Q: What chemical problem does this site on Photosystem II extrinsic protein V, from Cyanidiaceae, pose for a binder?

A: The site is mostly loops, with greasy isoleucine, proline and phenylalanine side chains lying among polar groups and acidic residues. A binder has to cover the hydrophobic surface while leaving the polar groups either a partner or access to water. All structures and outcomes here are computed, so experiments might tell a different story.

Q: The target sequence is: MFVKMIGWLVLFLFAHQTWAIEVAKDTNGGILNIAPEQLKRGKRLFNSHCSSCHVGGITKTNPNIGLDLESLSLATPPRNNLDALVDYMKNPTTYDGSESIAQIHPSIASSDIFPKMRDLSEDDLYAIAAHILTQPQIQAEKWGGGKIYYTKRSM

The starting design, an 87-residue minibinder, is: MTEEERREKYRRLFRRIWKRLWDAWANDDTLSDEEIEELLEDVEELFRDPDYYADLPEEMREQLNWFLKRFLGPAATEEVRRRLEPV

In silico complex, binder last:
Amino acid sequence: MFVKMIGWLVLFLFAHQTWAIEVAKDTNGGILNIAPEQLKRGKRLFNSHCSSCHVGGITKTNPNIGLDLESLSLATPPRNNLDALVDYMKNPTTYDGSESIAQIHPSIASSDIFPKMRDLSEDDLYAIAAHILTQPQIQAEKWGGGKIYYTKRSM
Amino acid sequence: MTEEERREKYRRLFRRIWKRLWDAWANDDTLSDEEIEELLEDVEELFRDPDYYADLPEEMREQLNWFLKRFLGPAATEEVRRRLEPV
Repeated sequence: MFVKMIGWLVLFLFAHQTWAIEVAKDTNGGILNIAPEQLKRGKRLFNSHCSSCHVGGITKTNPNIGLDLESLSLATPPRNNLDALVDYMKNPTTYDGSESIAQIHPSIASSDIFPKMRDLSEDDLYAIAAHILTQPQIQAEKWGGGKIYYTKRSM
Repeated sequence: MTEEERREKYRRLFRRIWKRLWDAWANDDTLSDEEIEELLEDVEELFRDPDYYADLPEEMREQLNWFLKRFLGPAATEEVRRRLEPV
């Protein structure tokens, strides 16, 4: 009888050790756990496809709007979830969501200008999005290059 | 030339300008004097159609200006824009 209880305790402790980093999937309350292998793939793809402008979660061409959760949440539509970031990488828009910027931002829609985008699968885009969304939990304020001051110009 | 052909001409011109700037930026390269000349010729041609450029999203125009300043400097970029203003 006590042997079965010990076995259940070991299973319970092992289950607690399997928790991974959680990110929002969508705006409907969906949440996904990101597996270590997807994090590795996302990091590699981010570095090879995004880091020229976005190393450390900044945006070199516009330091006021980085890849930190606050900047992503204030976009239109909000981009602080997996589905919305993948949609952005397929067909990017202005920050207010009003127009396409695919002619100037790497994306699936503009892979003729940005040939590195040409071979990215949907799973690759989700891996990149997972890398972006997990970095605030891993790097905290270092991701995005600092705080709110990047979004402030004359206030 | 039809209106559609003209619009496609300027779309290809913009994409050529952007690809040159992007490739130089992404590879941490400089532009040679010949490449700068070709860039300036293409930018000058782009500004001859003020309707096409003006119809681009403001964020796209700002990004183009950022890259032009990066490779040409702010004074040269402003001189190019001033020369190409509509009368």

How do they meet?

A: Mainly through binder helices 1 and 4. Helix 1 lays aromatic side chains against target residues including I104, P106 and F114, and pairs an arginine with target D112. Helix 4 covers target T61, T94, I101 and I104.

Q: Round 1 makes the binder substitutions F14W/W18L/W22L/P57Q. What happens?

A: Computed binding goes down sharply. In helix 1, F14 and W18 originally rest on target I104, and W22 on target C53, P106 and F114, while loop residue P57 meets target T94 and E99. The variant cannot be placed reliably. Shrinking two tryptophans may remove too much surface, but the four effects cannot be separated.

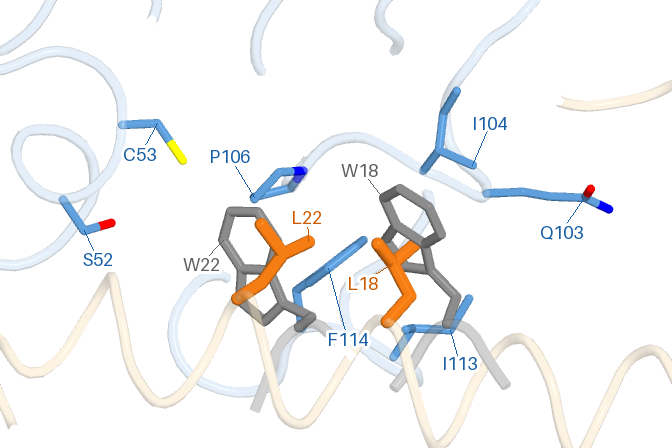
W22L and W18L are shown near target C53, I104, P106 and F114, with old side chains gray, new ones orange and target residues blue. Only one of the repeated predictions is pictured each time, with dashes for its possible hydrogen bonds; the text goes by what most predictions agree on, which may be fewer bonds.

Q: What about R15G/K19P, in helix 1, for round 2?

A: It ranks far lower than the start. Binder R15 has a salt bridge to target D112 and lies against target I113, which binder K19 only grazes. No dependable binding geometry emerges afterward. Losing the charge pair could matter, and glycine and proline both tend to disrupt helices.

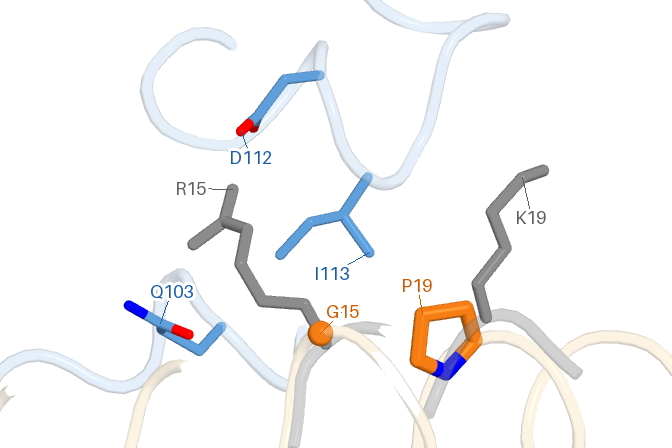
R15G and K19P are shown with target Q103, D112 and I113.

Q: How does round 3, F14K/E59R/M60L/Q63R, fare?

A: This is a far poorer predicted binder, so the start remains the current lead. In helix 4, E59 normally hydrogen-bonds to the target's Y95 backbone, M60 covers target I101, Q103 and I104, and Q63 bonds to target T61. Three new positive side chains may suit this partly greasy surface badly, though the variant's position is too uncertain to tell.

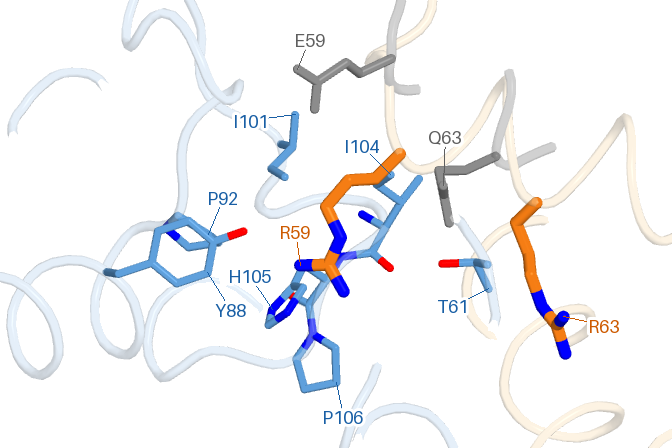
E59R and Q63R are overlaid on the earlier design's pose, near target T61, I101 and I104.

Q: And R11K/Q63T in round 4?

A: Computed binding goes up greatly, making this the current lead. Position 11, in helix 1, just brushes target Q103 with either side chain. Binder T63 keeps contact with target I104 but gives up glutamine's hydrogen bonds to target T61. Binder F14 also loses target I104, and binder W22 loses target C53. These losses don't explain the gain; compact threonine may fit better, but neither substitution is tested alone.

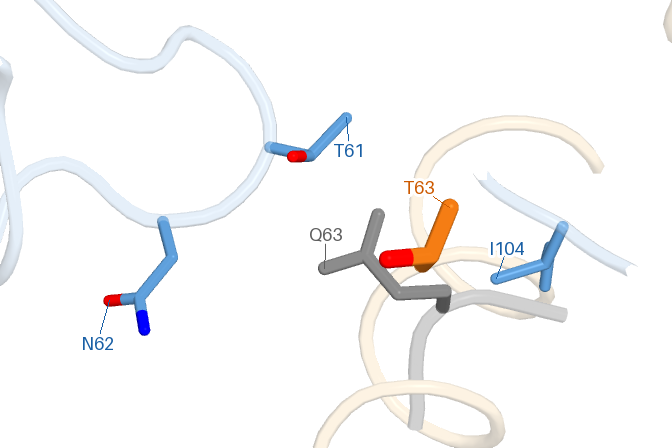
Q63T is shown beside target T61, N62 and I104.

Q: What does R15L/E59N do in round 5?

A: It is predicted to weaken binding severely. Leucine cannot reproduce the salt bridge from binder R15 to target D112, and asparagine has less reach than binder E59 toward target T94 and Y95. Either could be responsible, and there is no trustworthy model of the new complex.

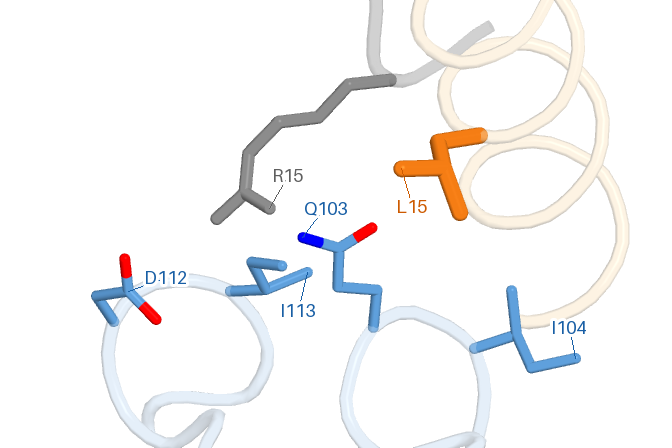
R15L is shown with target D112 and I113.

Q: Round 6 brings E59D/T63S, both in helix 4. What is the result?

A: The variant ranks far below the current lead. Each side chain loses a carbon, one facing target T94 and Y95, the other target I104. The new contacts are uncertain, but even conservative shortening may cost useful packing.

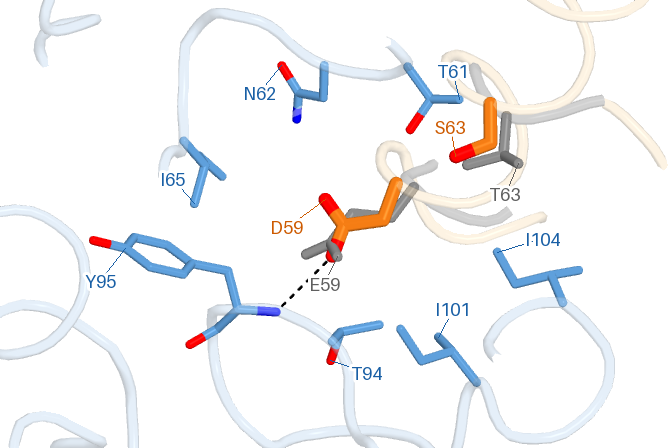
E59D and T63S are shown among target T61, T94, Y95 and I104.

Q: How about M60S alone, in round 7?

A: It is predicted to be harmful. From helix 4, methionine spans target I101, Q103 and I104, whereas serine reaches only I104. A small polar side chain probably leaves this hydrophobic patch poorly covered.

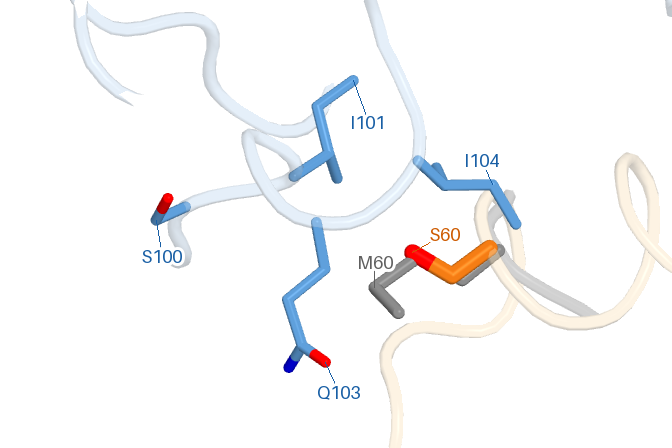
M60S is shown with target I101, Q103 and I104.

Q: Round 8 is W18I, in helix 1. Where does it rank?

A: Higher, and it joins R11K/Q63T in the current lead. Isoleucine forfeits the tryptophan's hydrogen bond, by now directed at the target's Q103 backbone, but still sits against target I104 and F114. Binder W22 regains target C53, and binder T63 meets target T61. The smaller hydrophobic residue may let its neighbors settle closer.

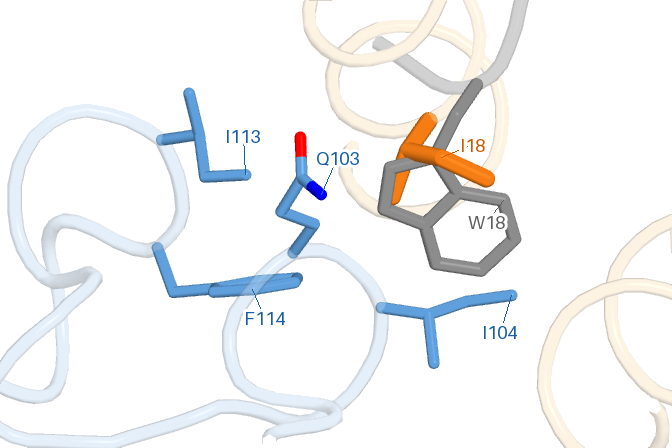
W18I is shown beside target Q103, I104 and F114.

Q: What comes of Y52N/P57K in round 9?

A: Computed binding drops a long way. The loop's new K57 keeps proline's contacts and adds a salt bridge to target E99, while position 52, in binder helix 3, loses a faint touch on target Q103. Binder F14 gains target I104, but binder K19, W22 and F67 lose target I113, C53 and T61, respectively. An exposed charge pair may not repay those losses or the loss of proline's rigidity.

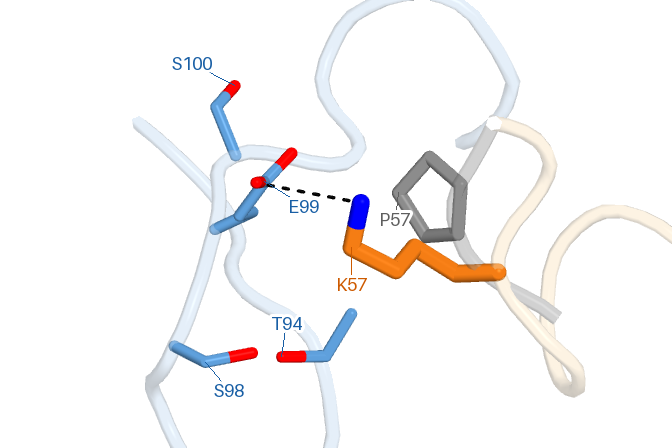
P57K is shown near target T94 and E99.

Q: And E59D by itself, in round 10?

A: It is a much poorer predicted binder. Aspartate keeps the hydrogen bond to the target's Y95 backbone but no longer leans on target T94. Binder F67 also leaves target T61, although binder F14 gains target I104. Since the charge is unchanged, glutamate's extra length appears to matter.

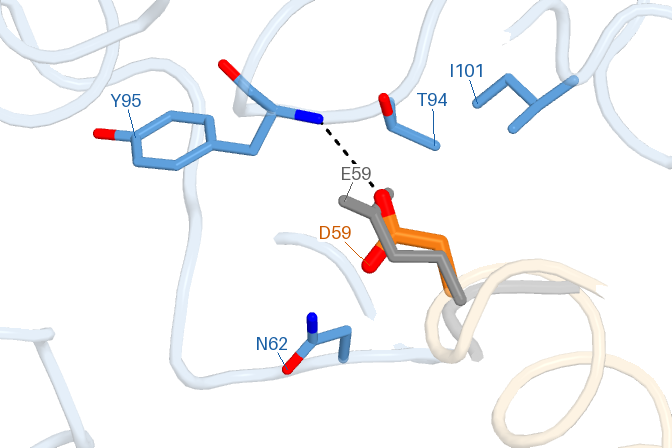
E59D is shown with target T94 and Y95.

Q: What does round 11 show for M60Y?

A: Computed binding goes down. Tyrosine covers the same target residues as methionine and adds hydrogen bonds to target Q103 and the target's S100 backbone. However, binder T63 and F67 lose target T61, and binder F14 shifts from target Q103 to I104. With serine apparently too small and this ring perhaps too bulky, flexible methionine seems the better fit.

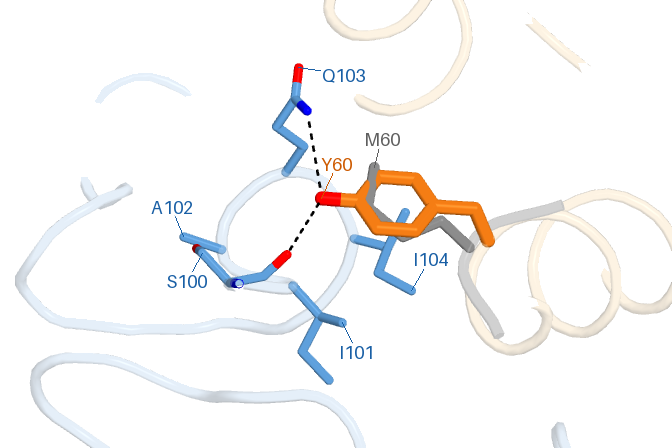
M60Y is shown among target S100, I101, Q103 and I104.

Q: Round 12 combines F14Y/E59R. How does that go?

A: The pair is predicted to be very harmful. It adds a hydroxyl to the ring lying on target Q103 and reverses the charge facing target T94 and Y95. No reliable bound arrangement results. Losing binder E59 is a plausible cause, given round 10, but F14Y may contribute.

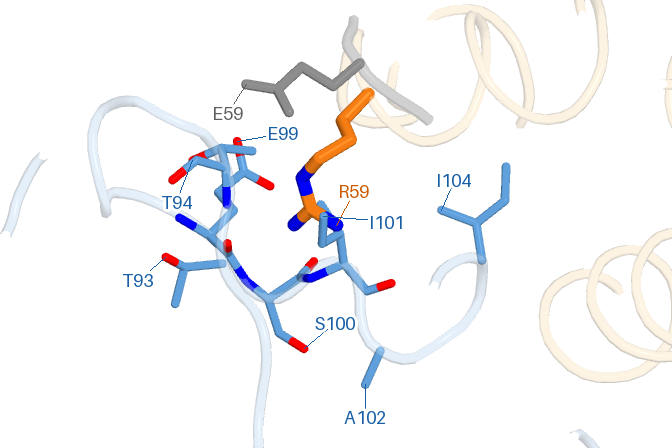
E59R is overlaid on the earlier design's pose, near target T94, E99 and I101.

Q: What about W22F/L64F in round 13?

A: This is a better predicted binder and becomes the current lead. In helix 1, F22 retains target P106 and F114 while releasing C53; in helix 4, position 64 still only skims target I104. Binder W25 gains a hydrogen bond to the target's S52 backbone, binder Y52 gains one to target Q103, and binder E59 now nestles against target Y95. Binder W25 loses target C53, and binder F67 loses target T61. The interface may be seated better overall, though neither substitution can take sole credit.

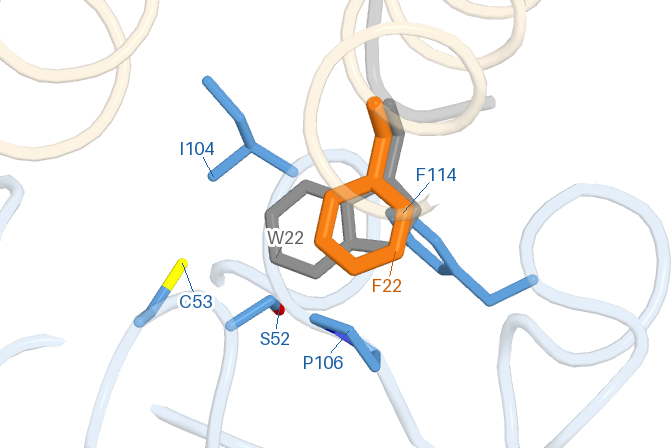
W22F is shown with target C53, P106 and F114.

Q: Round 14 puts E41R in helix 2. What is the effect?

A: Computed binding stays about level, and the substitution is not kept. Neither side chain makes lasting contact with the target, which probably explains why reversing the charge matters so little.

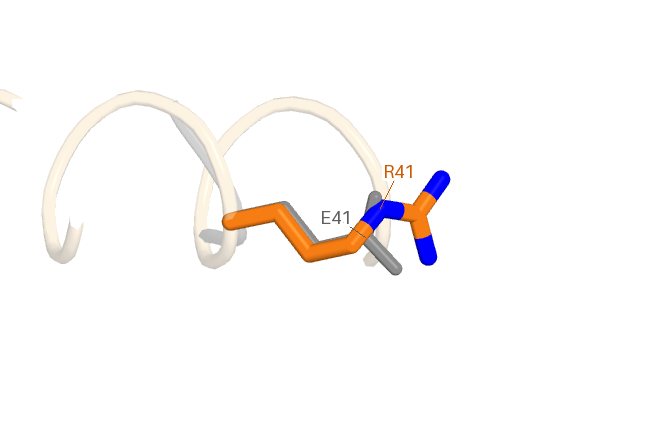
E41R is shown, with no target residue close enough to draw.

Q: And L39A, in the same helix, for round 15?

A: It is predicted to be harmless but no help, so the current lead stands. Neither leucine nor alanine engages the target here, so presumably no interface packing is lost.

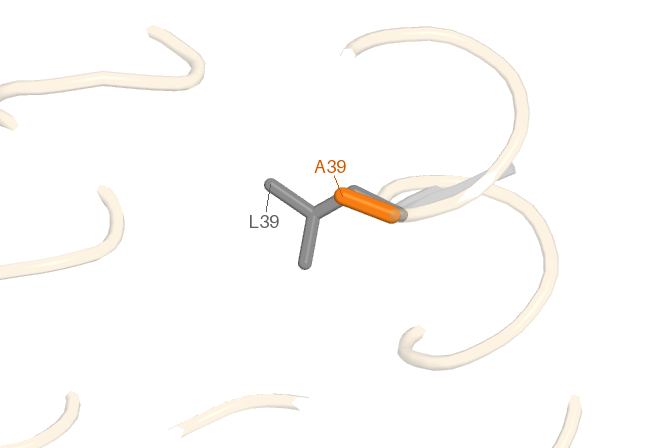
L39A is shown, with no target residue within drawing range.

Q: How does L56V/W66Y do in round 16?

A: It ranks lower. In helix 4, tyrosine still lies on target K60 and T61 but lacks tryptophan's hydrogen bond to that lysine's backbone. In the binder's loop, V56 loses a glancing contact with target Q103 and P57 slips off target T94, while binder W25 regains target C53. Either the missing bond or the altered loop could account for the decline.

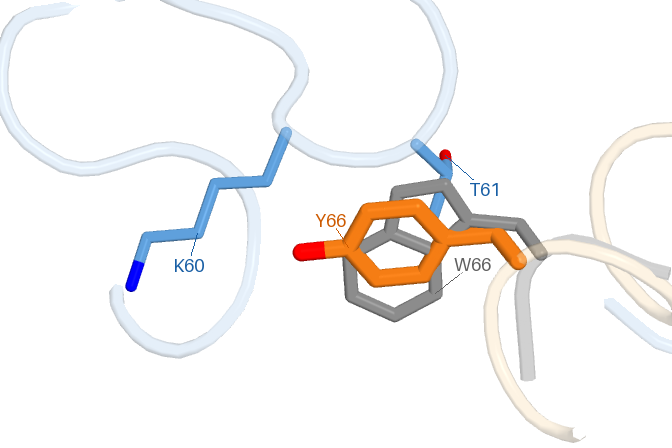
W66Y is shown beside target K60 and T61.

Q: Round 17 makes R15Y/I18E/A26I/E59G. What follows?

A: Computed binding falls steeply. The substitutions remove the salt bridge to target D112, put a charge where isoleucine meets target I104 and F114, enlarge a residue bordering target S52, and delete the side chain facing target T94 and Y95. Several look costly, but the variant has no convincing placement and the causes stay entangled.

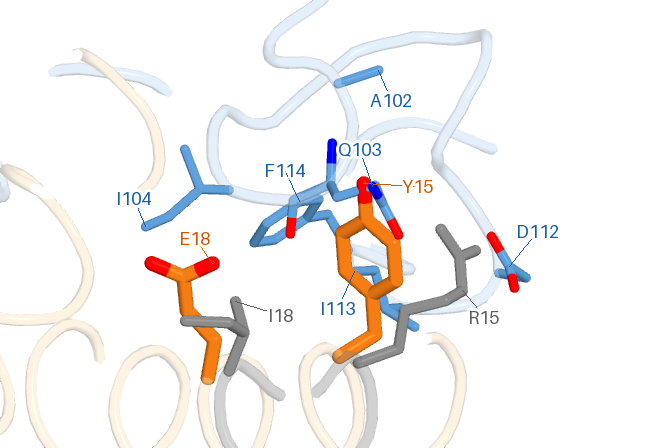
R15Y and I18E are overlaid on the earlier design's pose, near target I104, D112, I113 and F114.

Q: What about W25H/L40R/F71Q/T77A in round 18?

A: The set is predicted to strengthen binding and is carried forward. In helix 1, H25 preserves tryptophan's packing and backbone hydrogen bond at target S52 but drops target K60. Binder positions 40, 71 and 77, in helices 2, 4 and 5, have no persistent target contact before or after. The contacts don't explain the improvement, which belongs to the four together.

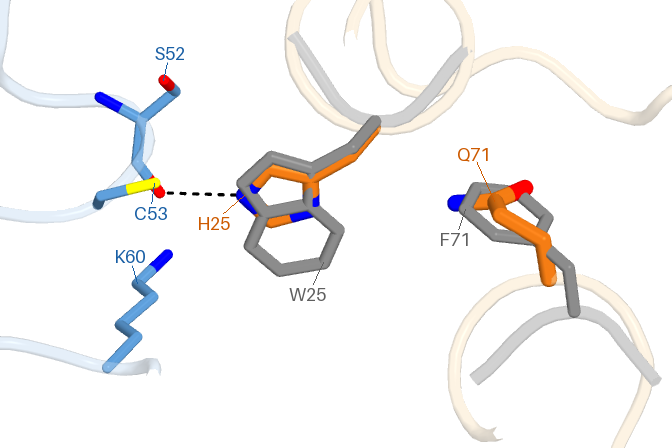
W25H and F71Q are shown with target S52, C53 and K60.

Q: Which design comes out best overall?

A: The round 18 design, which ranks far higher than the start and has a confidently predicted interface. It carries R11K/W18I/W22F/W25H/L40R/Q63T/L64F/F71Q/T77A.

Its sequence is: MTEEERREKYKRLFRRIIKRLFDAHANDDTLSDEEIEELREDVEELFRDPDYYADLPEEMRETFNWFLKRQLGPAAAEEVRRRLEPV

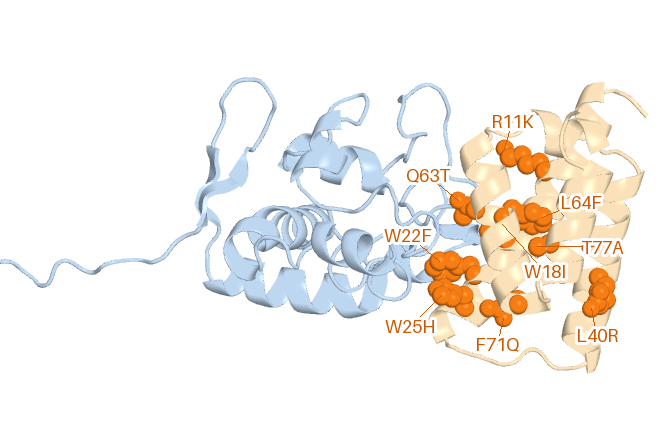
The whole final complex shows the target in pale blue and the binder in pale orange, with side chains that differ from the start as orange spheres.

Q: So what does this target want from a binder?

A: The predictions favor moderately sized side chains covering target I101, I104, P106 and F114: isoleucine at binder position 18, flexible methionine at 60 and, judging from paired substitutions, phenylalanine at 22 and threonine at 63, with binder F14 against target Q103.

Around that center they favor well-placed polar partners. Glutamate at binder position 59, reaching target T94 and Y95, has the clearest support. The best design also keeps R15 paired with target D112, and uses H25 and W66 to hydrogen-bond to the target backbone at S52 and K60.

They argue against shortening binder E59 or making M60 tiny or bulky. Less directly, they disfavor helix breakers in helix 1 and charges against the hydrophobic patch. An added hydrogen bond or salt bridge does not ensure better predicted binding when packing is lost elsewhere.